# Editing a nanobody against a Hymenobacter lipocalin

The target is a lipocalin family protein from Hymenobacter, or possibly one domain of it.

Target sequence: MAKSWKMTAVTEKEGSEPAKDIYTDEPACLRDNVYQFQADGVFMMDEGTTRCDQAHPQTRTGTWAQSNSGTMLTATINLSTQPGVEASMEMRGTIESVSATRLVLVDKEATAGVATETRMTFTAQ

Starting nanobody: QVQLQESGGGLVQAGGSLRLSCAASGTIFKDNDMGWYRQAPGKEREFVATIRRSGIRYYADSVKGRFTISRDNAKNTVYLQMNSLKPEDTAVYYCAVEEYGDDYKTYWGQGTQVTVSS

The two are predicted to dock like this:
């Protein structure tokens, strides 16, 4: 977990339909971010080489934790970049797999009786 | 042109729950955020929550832990589940779609009133 991870795929599956790639639809400036889940519970996000907003800091930090007997990962960053703005980012999912080179998080939602699964794949840097 | 249609607002007692929905129609770039803002009388419109297509969620600190945003990408619909409502949550809630095409664009709905009585 303490490695630097780059998100390299995101797929979406709705109901029984085949999973489809939605990663190439993300803005390019969000596809080069690097993430760390440090052992002391510090979560770090680095904007990489391209930023969506030049006023944002290059690196942001927050917290991450595992729950549900270690199967659920939640990461939160406070986004207070301007006075009077209090907001948080949340990334969450069930850890489907983790290895020396690959991390996969699966986030599942059920809306109006339709299950949607989002699968985020990270590759070790 | 993008059109946004909110629903689910209304009057509720403090501690209660409401679920807002917003369906987007028209042509939308797939690079988008969907979200909710609110405006109380005499105040500026403020951020409530936003969700990316990937499922990464952003919340105002005032609603974190009480509100949950979700989206159905196939239907271009965003939802806001509002639990543990407080009188301070009383506002007109606006759906927003932020598009990341050649230029950033924000589309707004007409708003739906949420009123929380003590």
């Amino acid at each position: 977990m303490a490695k630097s991870w780059k998100m390299t795929a995101v797929t979406e599956k709705e109901g029984s339909e085949p999973a489809k790639d939605i990663y190439t639809d993300e803005p390019a400036c969000l596809r080069d971010n690097v993430y760390q889940f440090q052992a002391d519970g510090v979560f770090m996000m680095d904007e990489g080489t391209t930023r969506c907003d030049q006023a944002h800091p290059q690196t942001r930090t927050g917290t991450w934790a595992q729950s549900n007997s270690g199967t659920m990962l939640t990461a939160t960053i406070n986004l207070s970049t301007q006075p009077g703005v209090e907001a948080s980012m949340e990334m969450r999912g069930t850890i489907e797999s983790v290895s020396a080179t690959r991390l996969v998080l699966v986030d599942k939602e059920a809306t109006a009786g339709v299950a949607t699964e989002t699968r985020m794949t990270f590759t070790a840097q | 042109q993008v059109q946004l249609q909110e629903s689910g607002g209304g009057l509720v007692q403090a501690g209660g729950s409401l679920r807002l929905s917003c369906a987007a129609s028209g042509t939308i770039f797939k690079d988008n955020d969907m979200g909710w803002y609110r405006q109380a009388p005499g105040k500026e419109r403020e951020f409530v929550a936003t969700i990316r297509r990937s499922g990464i969620r952003y919340y105002a600190d005032s609603v974190k832990g009480r509100f949950t945003i979700s989206r159905d990408n196939a239907k271009n619909t965003v939802y806001l589940q509002m639990n543990s409502l407080k009188p301070e949550d009383t506002a007109v809630y606006y759906c927003a779609v932020e598009e990341y095409g050649d230029d950033y664009k924000t589309y707004w709905g007409q708003g739906t009133q949420v009123t929380v009585s003590s």

The target's site lies mostly on strands and loops, mixing hydrophobic residues such as Val10, Ile22, Leu79 and Met89 with acidic ones such as Asp25, Glu26, Asp107 and Glu109.

Every structure and reported effect here comes from computer prediction, not measurement. Numbering runs sequentially along each chain, without an antibody scheme. Each trial edits the parent sequence, meaning the best binder so far.

## 1. Arg53 to His

Q: What happens when the binder's CDR2 residue Arg53 becomes His?

A: The edit is predicted to impair binding. Arg53 touches target Ile22 and forms a salt bridge with Asp25, which shorter, mostly neutral histidine probably cannot replace. The variant has no reliably modelled position.

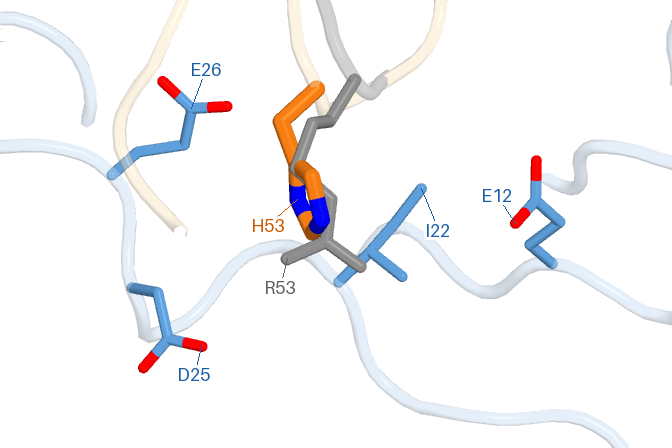
Arg53 (gray) to His (orange), with target Ile22, Asp25 and Glu26 (blue). Only one of the repeated predictions is pictured each time, with dashes for its possible hydrogen bonds; the text counts only contacts that most of the models share.

## 2. Tyr58 to Trp

Q: How does changing Tyr58 to Trp in CDR2 fare?

A: The calculation disfavors it. Tyr58 rests against target Leu79 and Met89. The larger ring may fit poorly there, though the variant's placement is too uncertain to tell.

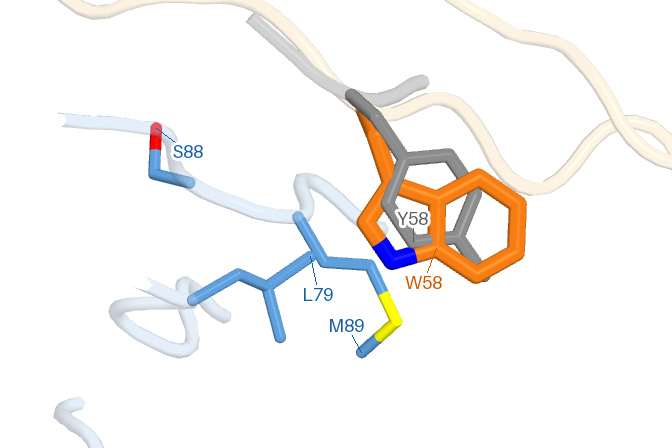
Tyr58 to Trp, with target Leu79 and Met89.

## 3. Ile56 to Val

Q: Does trimming CDR2's Ile56 to Val matter?

A: Here it brings a predicted loss. Ile56 contacts target Met89 and Met91, but the variant cannot be placed confidently, leaving the cause unclear.

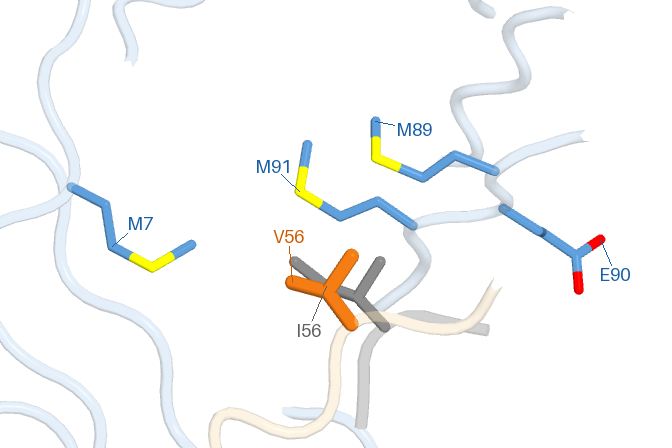
Ile56 to Val, with target Met89 and Met91.

## 4. Arg57 to Thr

Q: What follows from changing Arg57 to Thr in CDR2?

A: This is predicted to be damaging. Although close to the target's positive Arg92, Arg57 pairs with Asp107 and Glu109, and its backbone bonds to Glu90. Losing the charge plausibly hurts, but no dependable model of the variant complex emerges.

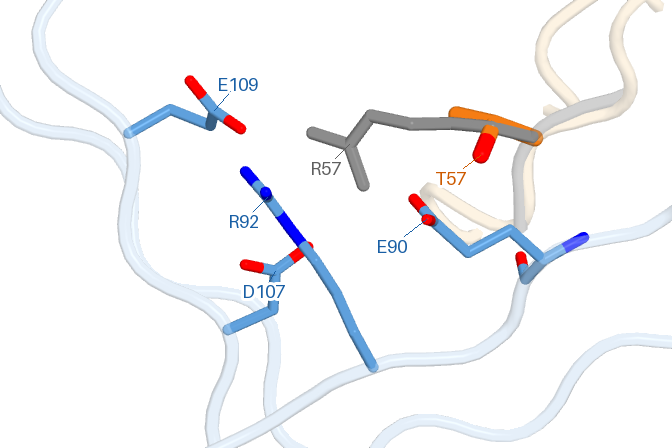
Arg57 to Thr, overlaid on the parent's pose, with target Arg92, Asp107 and Glu109.

## 5. Asp31 to Asn

Q: What does changing Asp31 to Asn do in CDR1?

A: It gives a predicted gain and is carried forward. Asp31 touches target Asp25 and Pro27 and hydrogen-bonds to Glu26's backbone; Asn31 touches Asp25 and bonds to that residue's backbone instead. The amide probably eases repulsion from this acidic loop.

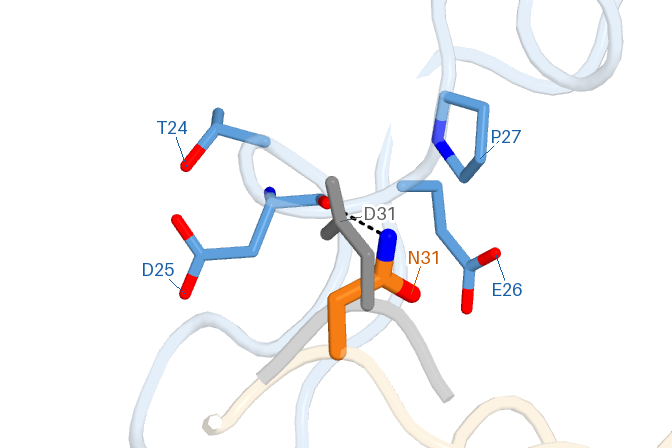
Asp31 to Asn, with target Asp25, Glu26 and Pro27.

## 6. Ser54 to Ile, Tyr100 to Leu

Q: How do Ser54 to Ile in CDR2 and Tyr100 to Leu in CDR3 fare together?

A: They are predicted to improve binding, and both join the parent sequence. Ser54 touches only target Val10, whereas Ile54 also reaches Ile22 and Glu26. Binder Arg53 regains its salt bridge to target Asp25. Position 100 makes no consistent contact before or after, but neither edit is tested alone.

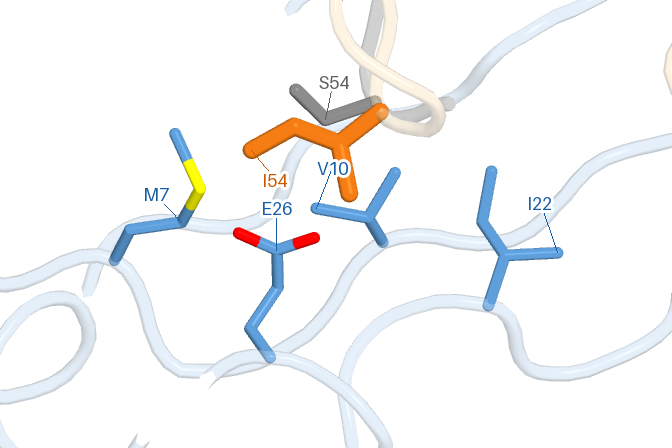
Ser54 to Ile, with target Val10, Ile22 and Glu26.

## 7. Ile56 to Met, Tyr59 to Asn

Q: What about Ile56 to Met with Tyr59 to Asn, both in CDR2?

A: The result is a predicted loss. Met56 trades target Met89 for Tyr35 while keeping Met91. Asn59 retains the backbone bond to target Ser88 but loses tyrosine's packing against Glu90. Either change could be responsible.

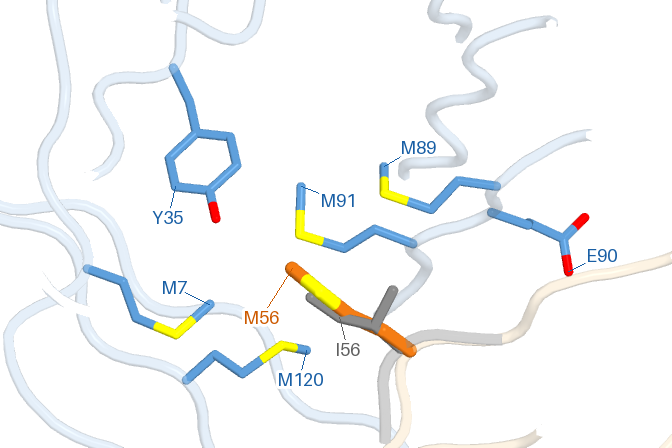
Ile56 to Met, with target Tyr35, Met89 and Met91.

## 8. Lys30 to Ser

Q: Does changing CDR1's Lys30 to Ser make a difference?

A: It is predicted to be tolerated, without gain, so Lys30 stays. A hydrogen bond to target Asp25 replaces packing against it, perhaps an even exchange.

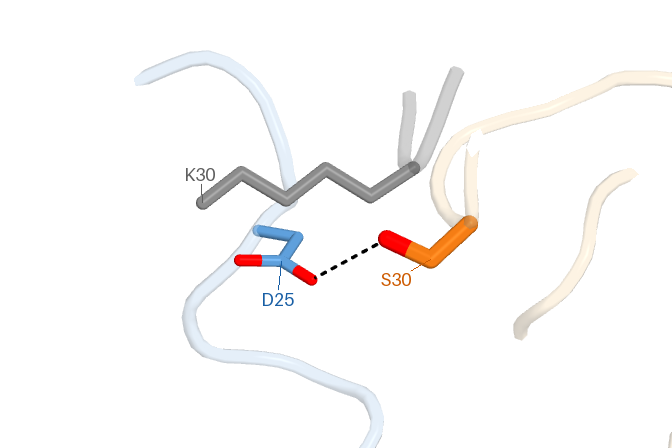
Lys30 to Ser, with target Asp25.

## 9. Tyr58 to Phe

Q: What comes of changing Tyr58 to Phe?

A: Predicted binding is about the same, and Tyr58 stays. Both rings lie against target Leu79 and Met89, suggesting the hydroxyl contributes little.

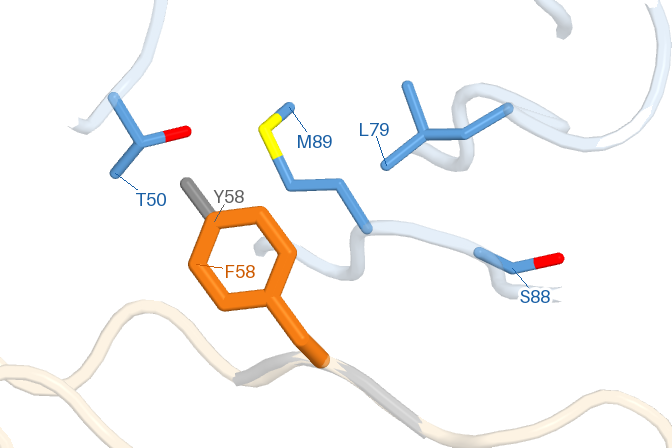
Tyr58 to Phe, with target Leu79 and Met89.

## 10. Ile56 to Val

Q: How does Ile56 to Val fare in the current parent sequence?

A: This time the calculation is indifferent, and Ile56 stays. Valine preserves contact with target Met89 and Met91. The contrast with trial 3 suggests that an edit's effect depends on the surrounding sequence.

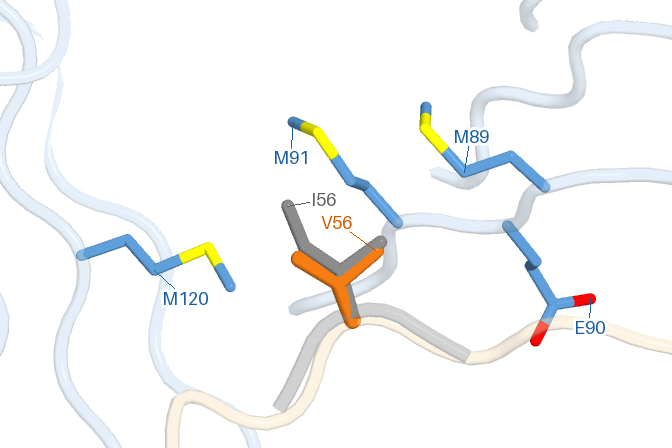
Ile56 to Val, with target Met89, Met91 and Met120.

## 11. Ile54 to Asn, Tyr59 to Phe

Q: What if Ile54 to Asn accompanies Tyr59 to Phe?

A: The pair is predicted to impair binding. Phe59 keeps tyrosine's contacts, but Asn54 only grazes the target and loses its Ile22. Binder Arg52 and Arg53 also lose their salt bridges. Poorer packing at 54 is a plausible cause, though it is not isolated.

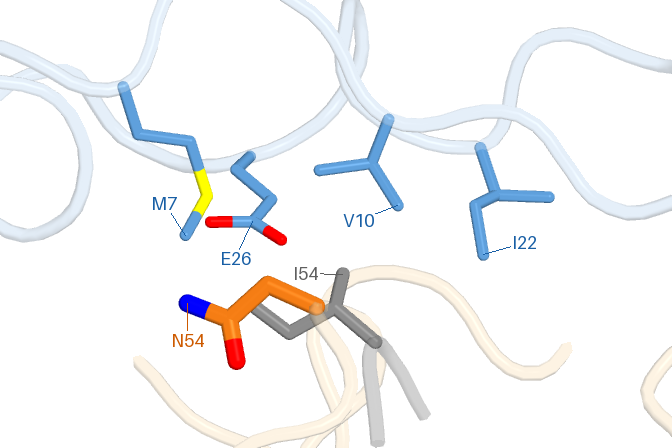
Ile54 to Asn, with target Val10, Ile22 and Glu26.

## 12. Arg52 to Lys

Q: What is the effect of Arg52 to Lys in CDR2?

A: The edit is predicted to be neutral and is not kept. Either side chain forms a salt bridge with target Glu26, so positive charge may matter more than shape.

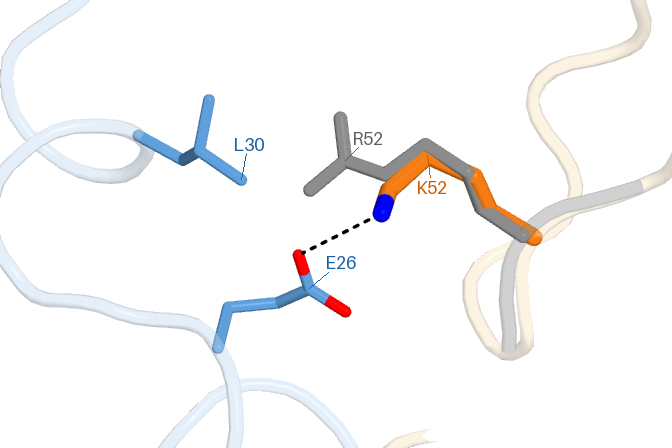
Arg52 to Lys, with target Glu26 and Leu30.

## 13. Ile54 to Gln

Q: How does the binder respond to Ile54 to Gln?

A: It shows a predicted loss. Glutamine keeps target Val10 but gives up Ile22 and Glu26, and binder Arg53 no longer pairs with target Asp25. A flexible polar chain seems ill suited to this partly hydrophobic patch.

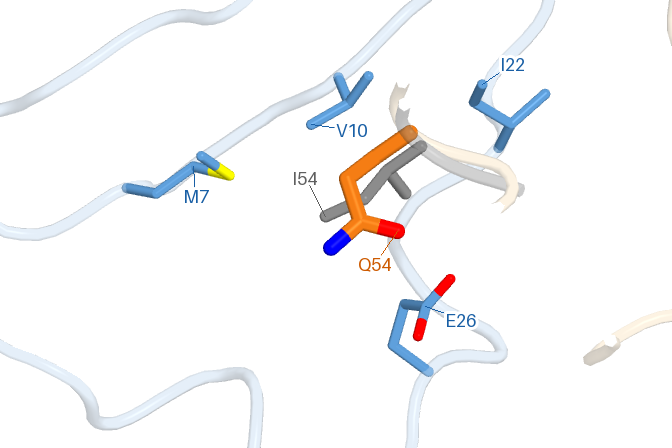
Ile54 to Gln, with target Val10, Ile22 and Glu26.

## 14. Asp33 to Leu

Q: What happens with Asp33 to Leu in CDR1?

A: It is predicted to be advantageous and enters the parent sequence. Neither residue consistently touches the target, so direct contacts offer no explanation. Elsewhere, binder Arg19 replaces Arg57 as the partner of target Glu109, and binder Arg52 gains contact with target Leu30. Removing negative charge may help against an acidic site.

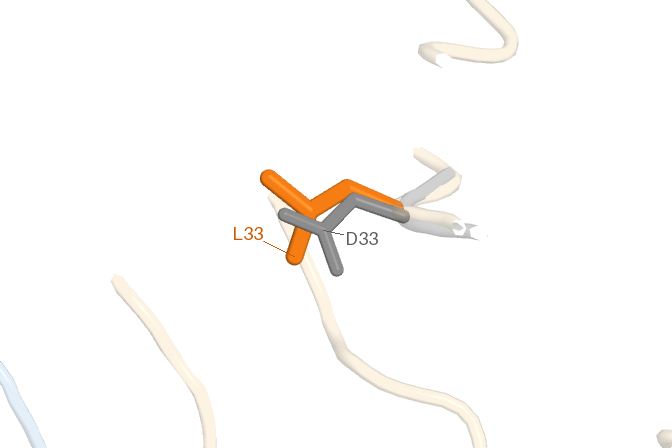
Asp33 to Leu, with no target residue near enough to draw.

## 15. Ile54 to Phe

Q: What does changing Ile54 to Phe bring?

A: It brings a large predicted loss. Phenylalanine still touches target Val10, Ile22 and Glu26, yet binder Arg19 and Arg53 lose their salt bridges. The bulky ring may shift the binder's seating.

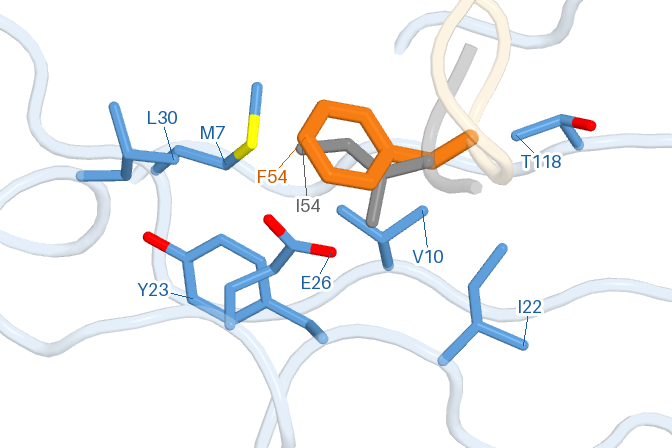
Ile54 to Phe, with target Val10, Ile22 and Glu26.

## 16. Lys30 to Asn, Tyr59 to Trp

Q: How does Lys30 to Asn combine with Tyr59 to Trp?

A: The combination is disfavored by the calculation. Lys30's salt bridge to target Asp25, present in this parent sequence, becomes a hydrogen bond. Trp59 keeps the backbone bond to target Ser88 but loses Glu90. The two effects cannot be separated.

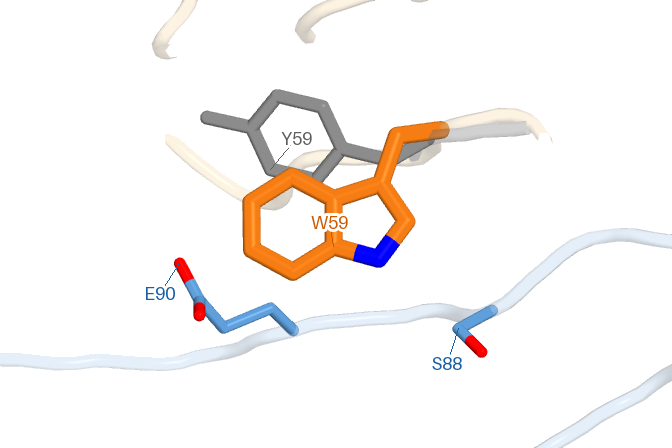
Tyr59 to Trp, with target Ser88 and Glu90.

## 17. Ile54 to Glu

Q: What results from Ile54 to Glu?

A: It is predicted to be severely damaging. Glutamate touches target Met7 and Val10 but leaves Ile22 and Glu26, and binder Arg53 replaces Arg52 as Glu26's partner. Repulsion from that acidic residue probably compounds the lost packing.

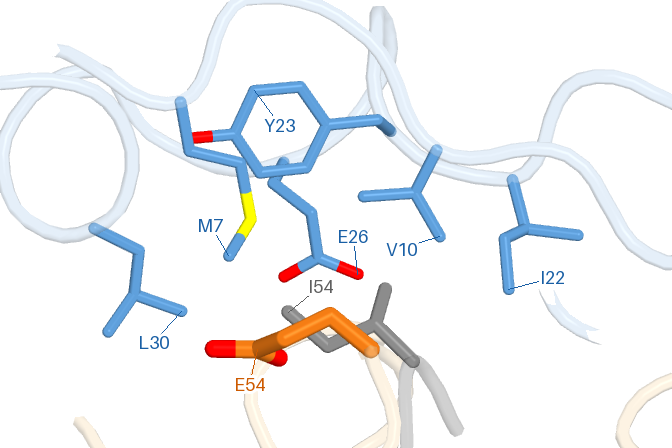
Ile54 to Glu, with target Met7, Val10, Ile22 and Glu26.

## 18. Ile56 to Asn

Q: How does Ile56 to Asn fare?

A: The calculation disfavors it. Both residues touch target Met89, but a polar amide probably suits that nonpolar neighbor less well.

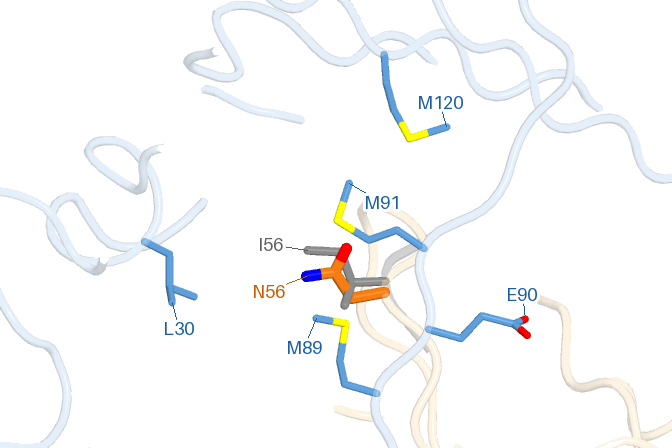
Ile56 to Asn, with target Met89 and Met91.

## What this target wants

The best design, from trial 14, carries Asp31 to Asn, Asp33 to Leu, Ser54 to Ile and Tyr100 to Leu. Its predicted gain over the start is large, and its interface is modelled with moderate confidence.

Final sequence: QVQLQESGGGLVQAGGSLRLSCAASGTIFKNNLMGWYRQAPGKEREFVATIRRIGIRYYADSVKGRFTISRDNAKNTVYLQMNSLKPEDTAVYYCAVEELGDDYKTYWGQGTQVTVSS

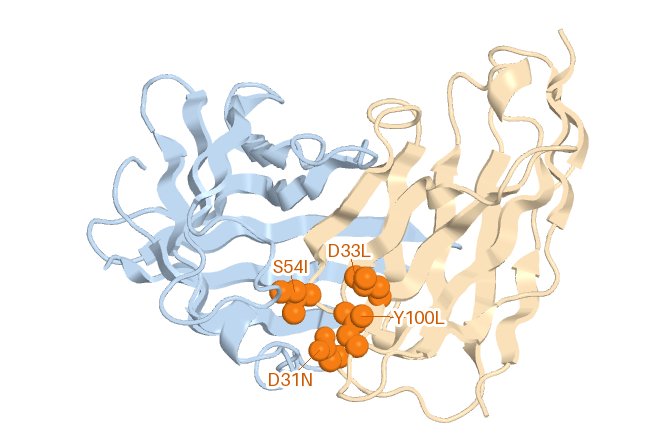
The final complex, with the target pale blue, the binder pale orange and changed side chains as orange spheres.

The predictions favor an interface carried by CDR2. Positive side chains at binder positions 52, 53 and 57 meet target Glu26, Asp25 and Asp107, with lysine acceptable at 52. Isoleucine at 54 suits the target's Val10 and Ile22 patch. Near target Met89, binder position 56 favors a branched hydrophobic residue, most reliably isoleucine, and 58 takes tyrosine or phenylalanine. Backbone bonds from binder 57, 59 and 61 run along target Glu90, Ser88 and Glu86.

The predictions argue against acidic residues at binder positions 31, 33 and 54, polar replacements for isoleucine at 54 or 56, phenylalanine at 54, tryptophan at 58, and giving up the positive charge at 53 or 57.